# Designing a minibinder against an acyl dehydratase

Our target is an acyl dehydratase from Alphaproteobacteria.

Target sequence: MEAPVYFEELVVGASFLSEEVTVDHEEMLAYNRRNDPWPFHVDEASAARNPYGSLIASGGYTITLMYRLGHQIYNVPGRRWAVLGASEWHLKFPAPVRSGDRVRLRITIKDKRDSSRPQRGHFDLLYELLNQDDKVALSVLVAGLIERRPPA

Starting binder sequence: MTVRVLDADFALDERGRAVRKIPGAKVYIVRLEVSSDPRGVYGDAKYELKATLRSGLAYFFPIDEAQYEALKRLIAEAARR

Computed backbone of the complex, before any changes:
Amino acid sequence: MEAPVYFEELVVGASFLSEEVTVDHEEMLAYNRRNDPWPFHVDEASAARNPYGSLIASGGYTITLMYRLGHQIYNVPGRRWAVLGASEWHLKFPAPVRSGDRVRLRITIKDKRDSSRPQRGHFDLLYELLNQDDKVALSVLVAGLIERRPPA
Amino acid sequence: MTVRVLDADFALDERGRAVRKIPGAKVYIVRLEVSSDPRGVYGDAKYELKATLRSGLAYFFPIDEAQYEALKRLIAEAARR
Repeated sequence: MEAPVYFEELVVGASFLSEEVTVDHEEMLAYNRRNDPWPFHVDEASAARNPYGSLIASGGYTITLMYRLGHQIYNVPGRRWAVLGASEWHLKFPAPVRSGDRVRLRITIKDKRDSSRPQRGHFDLLYELLNQDDKVALSVLVAGLIERRPPA
Repeated sequence: MTVRVLDADFALDERGRAVRKIPGAKVYIVRLEVSSDPRGVYGDAKYELKATLRSGLAYFFPIDEAQYEALKRLIAEAARR
């Protein structure tokens, strides 16, 4: 018998870690071309003239990697978090993401608070996408709602 | 023996099994692991606890040296049954 992860199971200060993924060159470029086709995302000569010196992932693609890895933590059958939704994101992009980078996601519970509704609670989660050098490539503070454990 | 890490209480039940106590319940831990030089998970932390639940969910906690030593004793006791 499997039960969701509820508000009561969250421990402020605890973290969770995904598996690692390698950034696929063709996947990154396909995203960049379709969704965010700045010259420095799609043309190597243009990217070489930019401060980063080579093609980098769109910020949007970097967010999709974060989402993909997050589902390894909070959306696995038998241990799904009873999340109702998110209301705010605060994003920072401290370092670029490039093809061949190896990234993993760390989620840290920064805070949790009671809600005026007794069946739910508020949380603040910090998402950090870490590269192979353990540098943060994406940081997202997520505010949202989670269910409380139902009465017997 | 109970070892508190952040807001989580870790102990052994009457049969020597590792549990995390929460109000009105016990959450059974299938694996407790401590490390004295964790790779980058907490930046400045020298010690780390990994607690894996029956569901497969693994919590990572920063811990200090006293907690590290107490958890080592708790883990050793659980292994003896």

Nobody has measured binding here: every structure and outcome comes from a structure prediction model.

## The binder's early strands and loops

We begin with Arg4Gln/Asp9Leu, in the binder's first and second strands. This design underperforms the starting sequence in silico. Neither original residue has a steady contact with the target, yet the model can no longer place the binder reliably. Both replacements remove a charge, but the contacts do not explain the result. The starting sequence remains our incumbent, the best design so far and the one we build on.

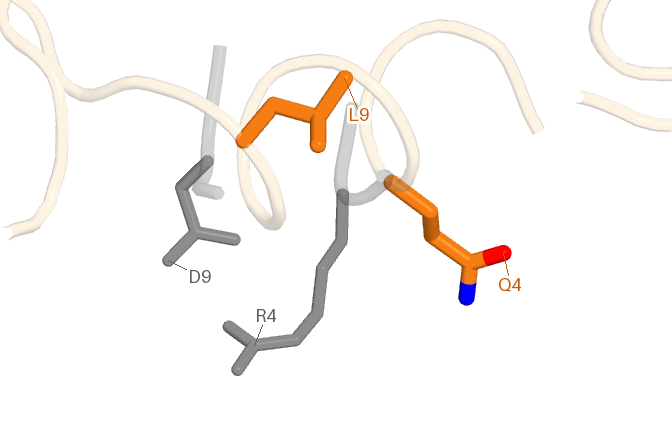
Arg4Gln/Asp9Leu is laid onto the earlier pose, with old side chains gray and new ones orange; target residues, blue in the close-ups, are too distant to be drawn here. These views use one predicted model apiece and draw its polar contacts as dashes; some don't hold up in repeat predictions, and the text doesn't count them.

Next comes Asp7Gly/Arg39Lys, in two binder loops, and it is inferior by the score. In the incumbent, Asp7 only grazes target Val11, while Arg39 forms a salt bridge with target Asp134 and lies near the like charge of target Arg104. The variant's placement is uncertain, so we cannot read its contacts. Glycine may loosen its loop, or the shorter lysine may bridge less well.

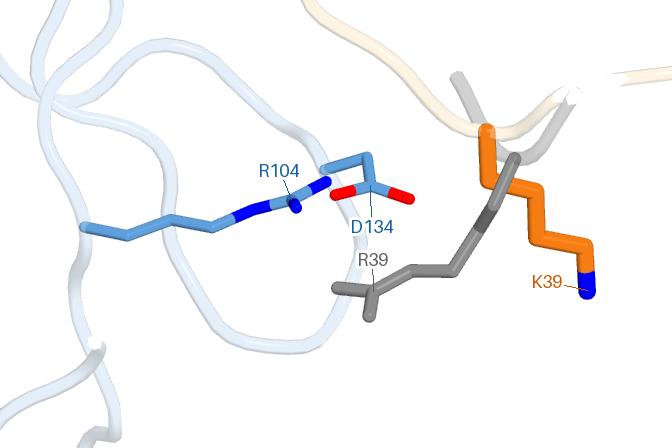
Arg39Lys is overlaid on the earlier pose, beside target Arg104 and Asp134.

With Ala8Ser/Tyr42Leu, we get a design that underperforms in silico. Binder Ala8, in the second strand, rests against target Val11, and the loop residue Tyr42 hydrogen-bonds to the backbone of target Ser15. Serine brings a hydroxyl to a nonpolar contact, and leucine has no side-chain group for hydrogen bonding. Either could be why the model finds no dependable arrangement.

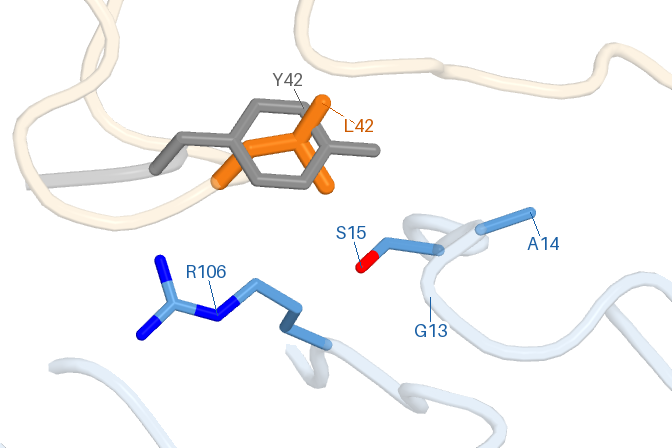
Tyr42Leu is laid onto the earlier pose, with target Gly13, Ala14, Ser15 and Arg106.

Now take a single loop replacement, Glu14Ser. By the score, it is inferior to the incumbent. Binder Glu14 has no lasting partner on the target, yet exchanging its carboxylate for a small neutral group leaves the complex poorly defined. The contacts give us no reason why.

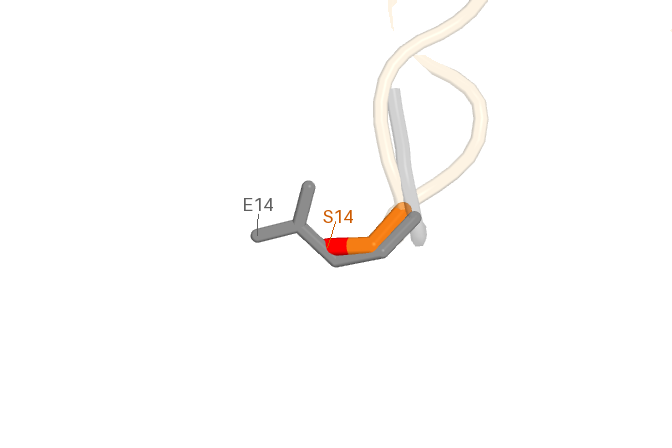
Glu14Ser is shown on the earlier pose, with no target residue near enough to draw.

## Around target Glu9 and Val11

Let's turn to the binder's sixth strand and Tyr59Phe, which underperforms in silico. Tyr59 lies against target Phe16 and hydrogen-bonds to the backbone of target Glu9, a helix residue. Phenylalanine keeps the ring and gives up only the hydroxyl, and the model becomes unsure where the binder sits. Because this replacement comes alone, we can reasonably infer that the hydroxyl helps anchor the strand.

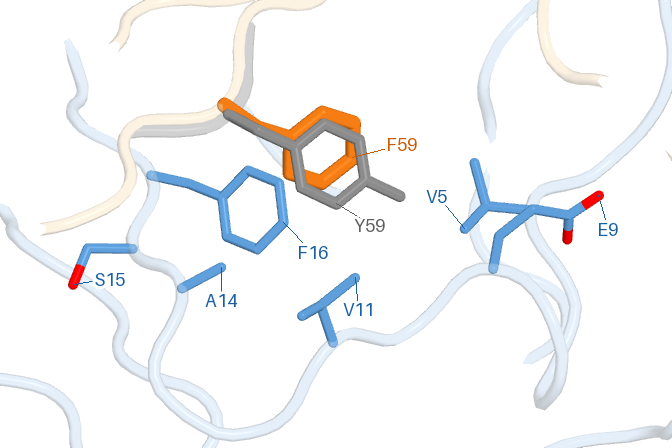
Tyr59Phe is superimposed on the earlier pose, among target residues including Glu9, Val11 and Phe16.

Arg20Lys/Phe61Trp changes the third and sixth strands, and the result is inferior by the score. Binder Arg20 leans on target Glu9 and hydrogen-bonds to its backbone, while binder Phe61 covers target Val11 and Ala14. No trustworthy complex emerges for the variant. Lysine may miss the hydrogen bond, or tryptophan may be too bulky for that small nonpolar patch.

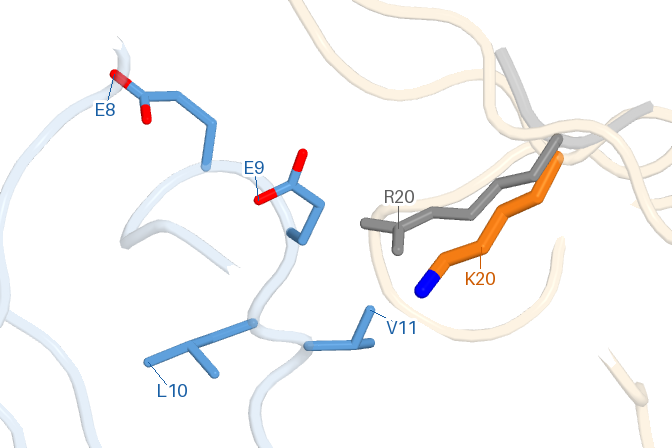
Arg20Lys is placed on the earlier pose, next to target Glu8, Glu9, Leu10 and Val11.

The pairing Arg20Lys/Val41Glu underperforms the incumbent in silico. Besides altering the contact with target Glu9, it changes a binder loop residue whose backbone hydrogen-bonds to target Arg106. You might expect glutamate to suit a neighbouring arginine, but the prediction is too uncertain to show a salt bridge. Since Lys20 has a companion replacement both times, we cannot single it out.

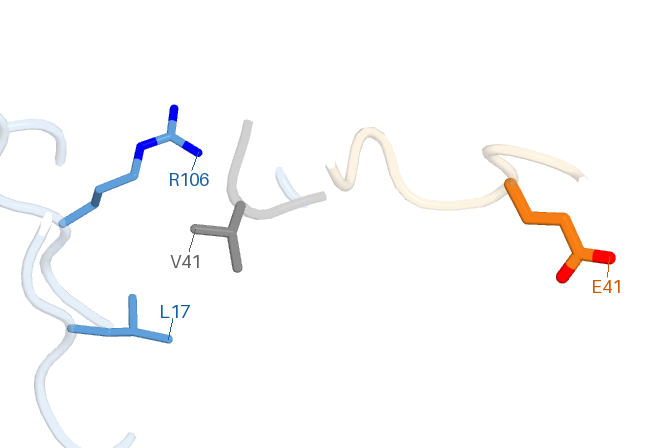
Val41Glu is laid onto the earlier pose, near target Leu17 and Arg106.

What about Leu6Gln alone? It is inferior by the score. From its loop, binder Leu6 nestles against target Val11 and Gly13, and with glutamine there, the binder has no clear position. A polar amide probably makes a poor substitute for leucine on this nonpolar surface.

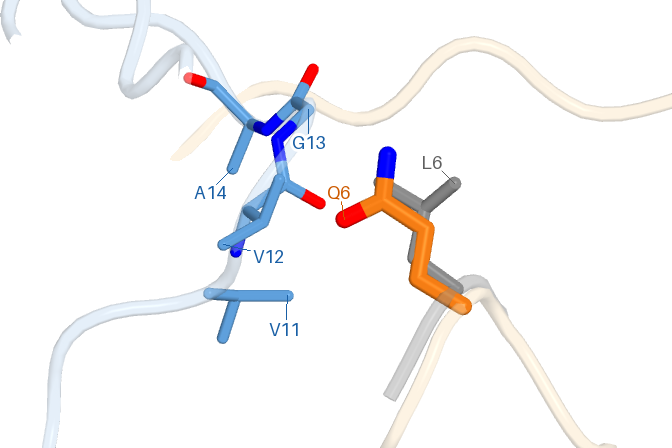
Leu6Gln is overlaid on the earlier pose, with target Val11, Val12, Gly13 and Ala14.

Moving one residue along, we try Asp7Tyr/Arg39Lys, and the design underperforms in silico. A large ring replaces the binder aspartate that brushes target Val11, and lysine again replaces the arginine paired with target Asp134. The model cannot settle on a placement. Lys39 is shared with the earlier Gly7 design, which makes it a suspect, but both designs also lose Asp7.

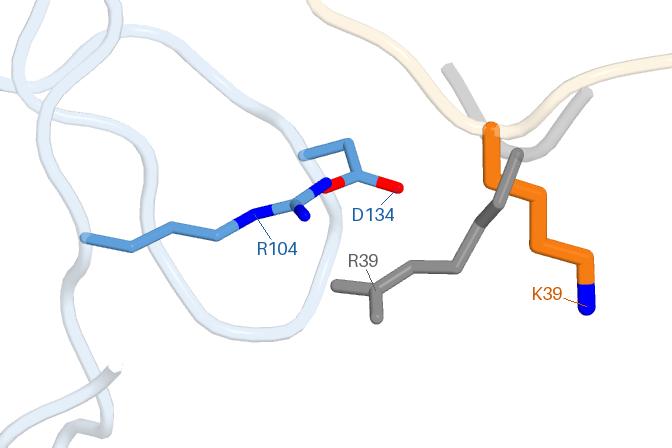
Arg39Lys appears on the earlier pose, together with target Arg104 and Asp134.

Back on the sixth strand, Phe61Ser proves inferior by the score. Serine removes the ring that covers target Val11 and Ala14, and the docking becomes unreliable. Taken with the tryptophan design, this suggests that binder position 61 needs a hydrophobic group of about phenylalanine's size, although only serine is tested alone.

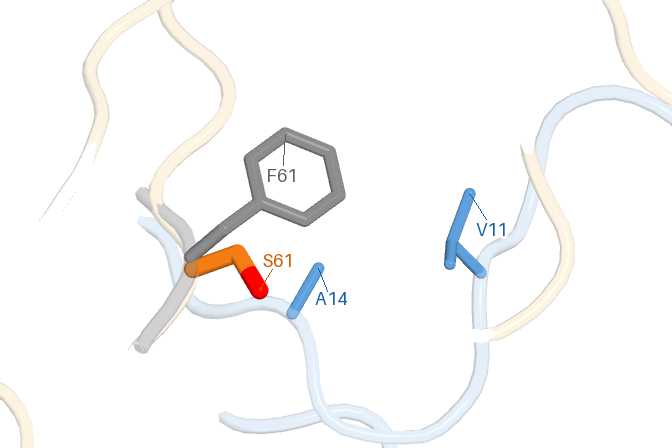
Phe61Ser is superimposed on the earlier pose, facing target Val11 and Ala14.

## The loop facing target Arg104 and Arg106

Arg39Glu/Val41Ala puts two replacements in one binder loop. In silico, it underperforms. Reversing the charge at position 39 could relieve repulsion from target Arg104, but it would also set an acid against target Asp134, the former salt-bridge partner. Alanine could still make Val41's backbone hydrogen bond to target Arg106, though it may support the loop less well. Without a dependable complex, these remain possibilities, and the starting sequence is still the incumbent.

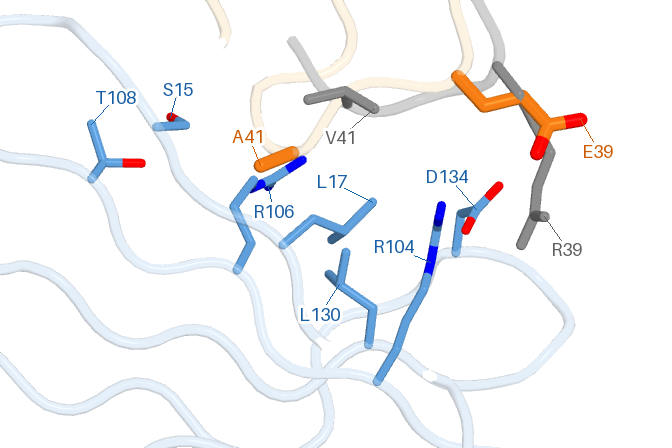
Arg39Glu/Val41Ala is laid onto the earlier pose, among target residues including Leu17, Arg104, Arg106 and Asp134.

In the same loop we try Asp37Glu/Tyr42Pro, and this design is far superior by the score. Binder position 37 makes no steady contact as either aspartate or glutamate. At position 42, tyrosine's hydrogen bond to the backbone of target Ser15 gives way to a proline resting against target Arg106. Meanwhile, the backbone of binder Gly40 gains a hydrogen bond to Ser15.

Proline restricts the backbone, so it may hold the loop in a shape that fits these target strands. The contacts point toward position 42, but the two replacements arrive together and we cannot divide the credit. Both carry forward in the new incumbent.

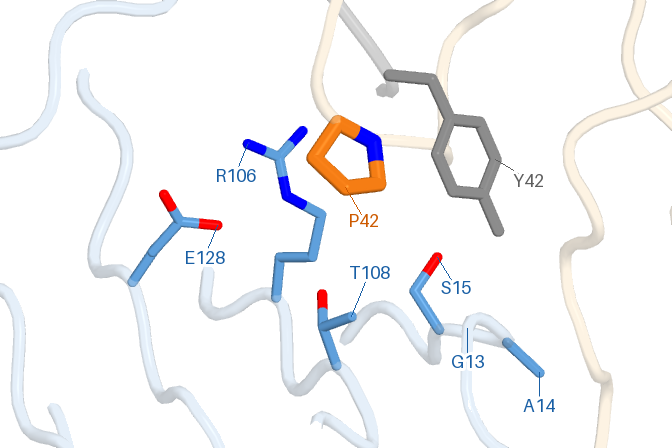
Tyr42Pro is shown with target residues including Ser15, Arg106, Thr108 and Glu128.

## The patch around target Phe16

Leu57Ile, on the sixth strand, underperforms the new incumbent in silico. Binder Leu57 touches target Phe16, and isoleucine keeps that contact while also reaching target Ile73 and Val76. Nearby, the hydrogen bond from binder Tyr59 moves from the backbone of target Glu9 to its side chain. Isoleucine branches closer to the backbone and may nudge the strand out of its preferred fit. Notice that touching more residues need not improve a design. We keep leucine.

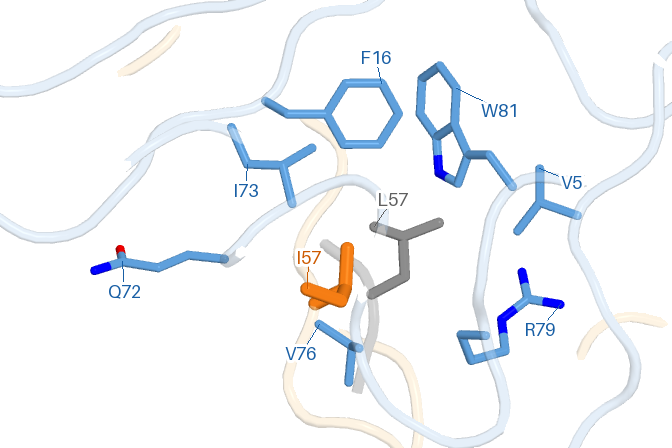
Leu57Ile is shown among target residues including Phe16, Ile73, Val76 and Arg79.

## Beside the target's Glu9 helix

Now consider Arg20Tyr/Arg39Lys, which is inferior by the score. Where binder Arg20 touches target Glu9 and bonds to its backbone, tyrosine finds no steady partner. Lys39 only skims target Leu17 and Arg104, whereas Arg39 holds its charge close to Arg104. Binder Tyr59 also loses its hydrogen bond to the Glu9 backbone. That loss echoes the Ile57 design and may contribute here, though neither replacement is isolated. The incumbent stays.

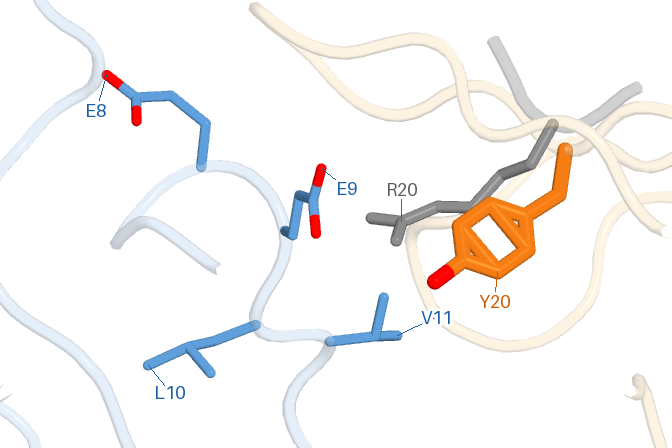
Arg20Tyr is shown beside target Glu8, Glu9, Leu10 and Val11.

At the same third-strand position, Arg20Met outperforms the incumbent in silico. Methionine also gives up arginine's contacts with target Glu9 and makes no steady ones of its own. Binder Ile22 now meets target Val11, binder Ala8 leaves it, and Tyr59 keeps its bond to the Glu9 backbone. So the arginine's contacts appear dispensable in this background. A flexible, uncharged side chain may let its neighbours settle more comfortably. Met20 joins the incumbent.

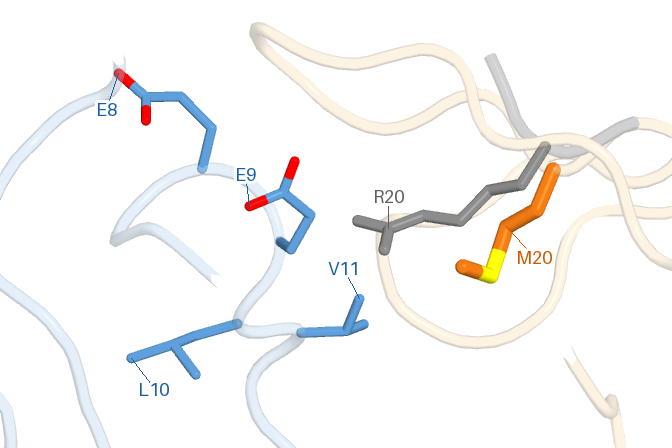
Arg20Met is shown with target Glu8, Glu9, Leu10 and Val11.

In the loop that follows, we make Lys26Pro, and the design is superior by the score. Binder Lys26 has no steady contact, whereas proline sits against target Arg149. Binder Tyr28 now lies against target Glu9 and hydrogen-bonds to both Glu9 and Arg149, while binder Ile22 loses its contact with Glu9. Proline may shape the loop so that Tyr28 can reach these partners, and removing a positive charge near an arginine may also help. We keep Pro26.

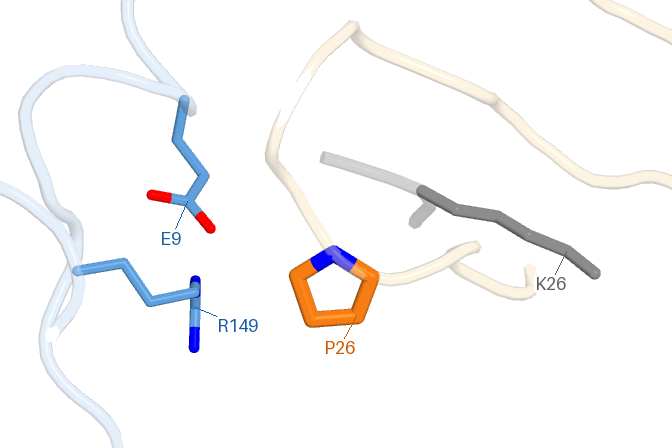
Lys26Pro is shown next to target Glu9 and Arg149.

## The interface as a whole

Our best design overall carries Arg20Met/Lys26Pro/Asp37Glu/Tyr42Pro. It far outperforms the starting sequence in silico, and its interface is predicted with confidence.

Final binder sequence: MTVRVLDADFALDERGRAVMKIPGAPVYIVRLEVSSEPRGVPGDAKYELKATLRSGLAYFFPIDEAQYEALKRLIAEAARR

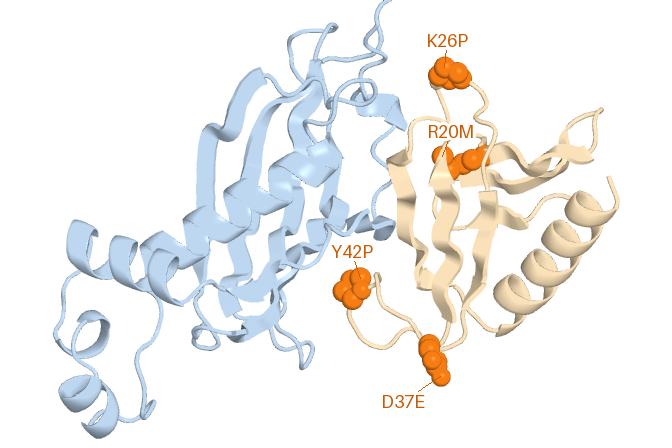
The whole final complex shows the target in pale blue and the binder in pale orange, with side chains that differ from the start as orange spheres.

So what does this target want from a binder? At the centre, the predictions favor an intact sixth strand. Binder Phe60 pairs backbone to backbone with target Ser15 and lies against Ser15 and Leu17. Binder Leu57 and Tyr59 cover target Phe16, with the tyrosine hydroxyl reaching the backbone of target Glu9. Around target Val11, the preference is for nonpolar side chains, supplied by binder Leu6, Ile22 and Phe61.

At the edges, the predictions favor loops that meet the target's arginines with backbone groups and uncharged rings. The backbones of binder Arg39, Val41 and Ser55 hydrogen-bond to target Arg104, Arg106 and Arg79, respectively. Binder Pro42 rests against target Arg106 and Pro26 against target Arg149, while Tyr28 links target Arg149 and Glu9. At binder position 20, methionine is preferred to arginine even without a steady contact.

The clearest things to avoid, according to the predictions, are polar side chains at binder positions 6 and 61, loss of the hydroxyl at 59, and isoleucine at 57. Serine at 14 is also disfavored, for reasons the contacts do not reveal. Every design that replaces Arg39 underperforms in silico, but each carries a second replacement, so the case for keeping that arginine is less certain.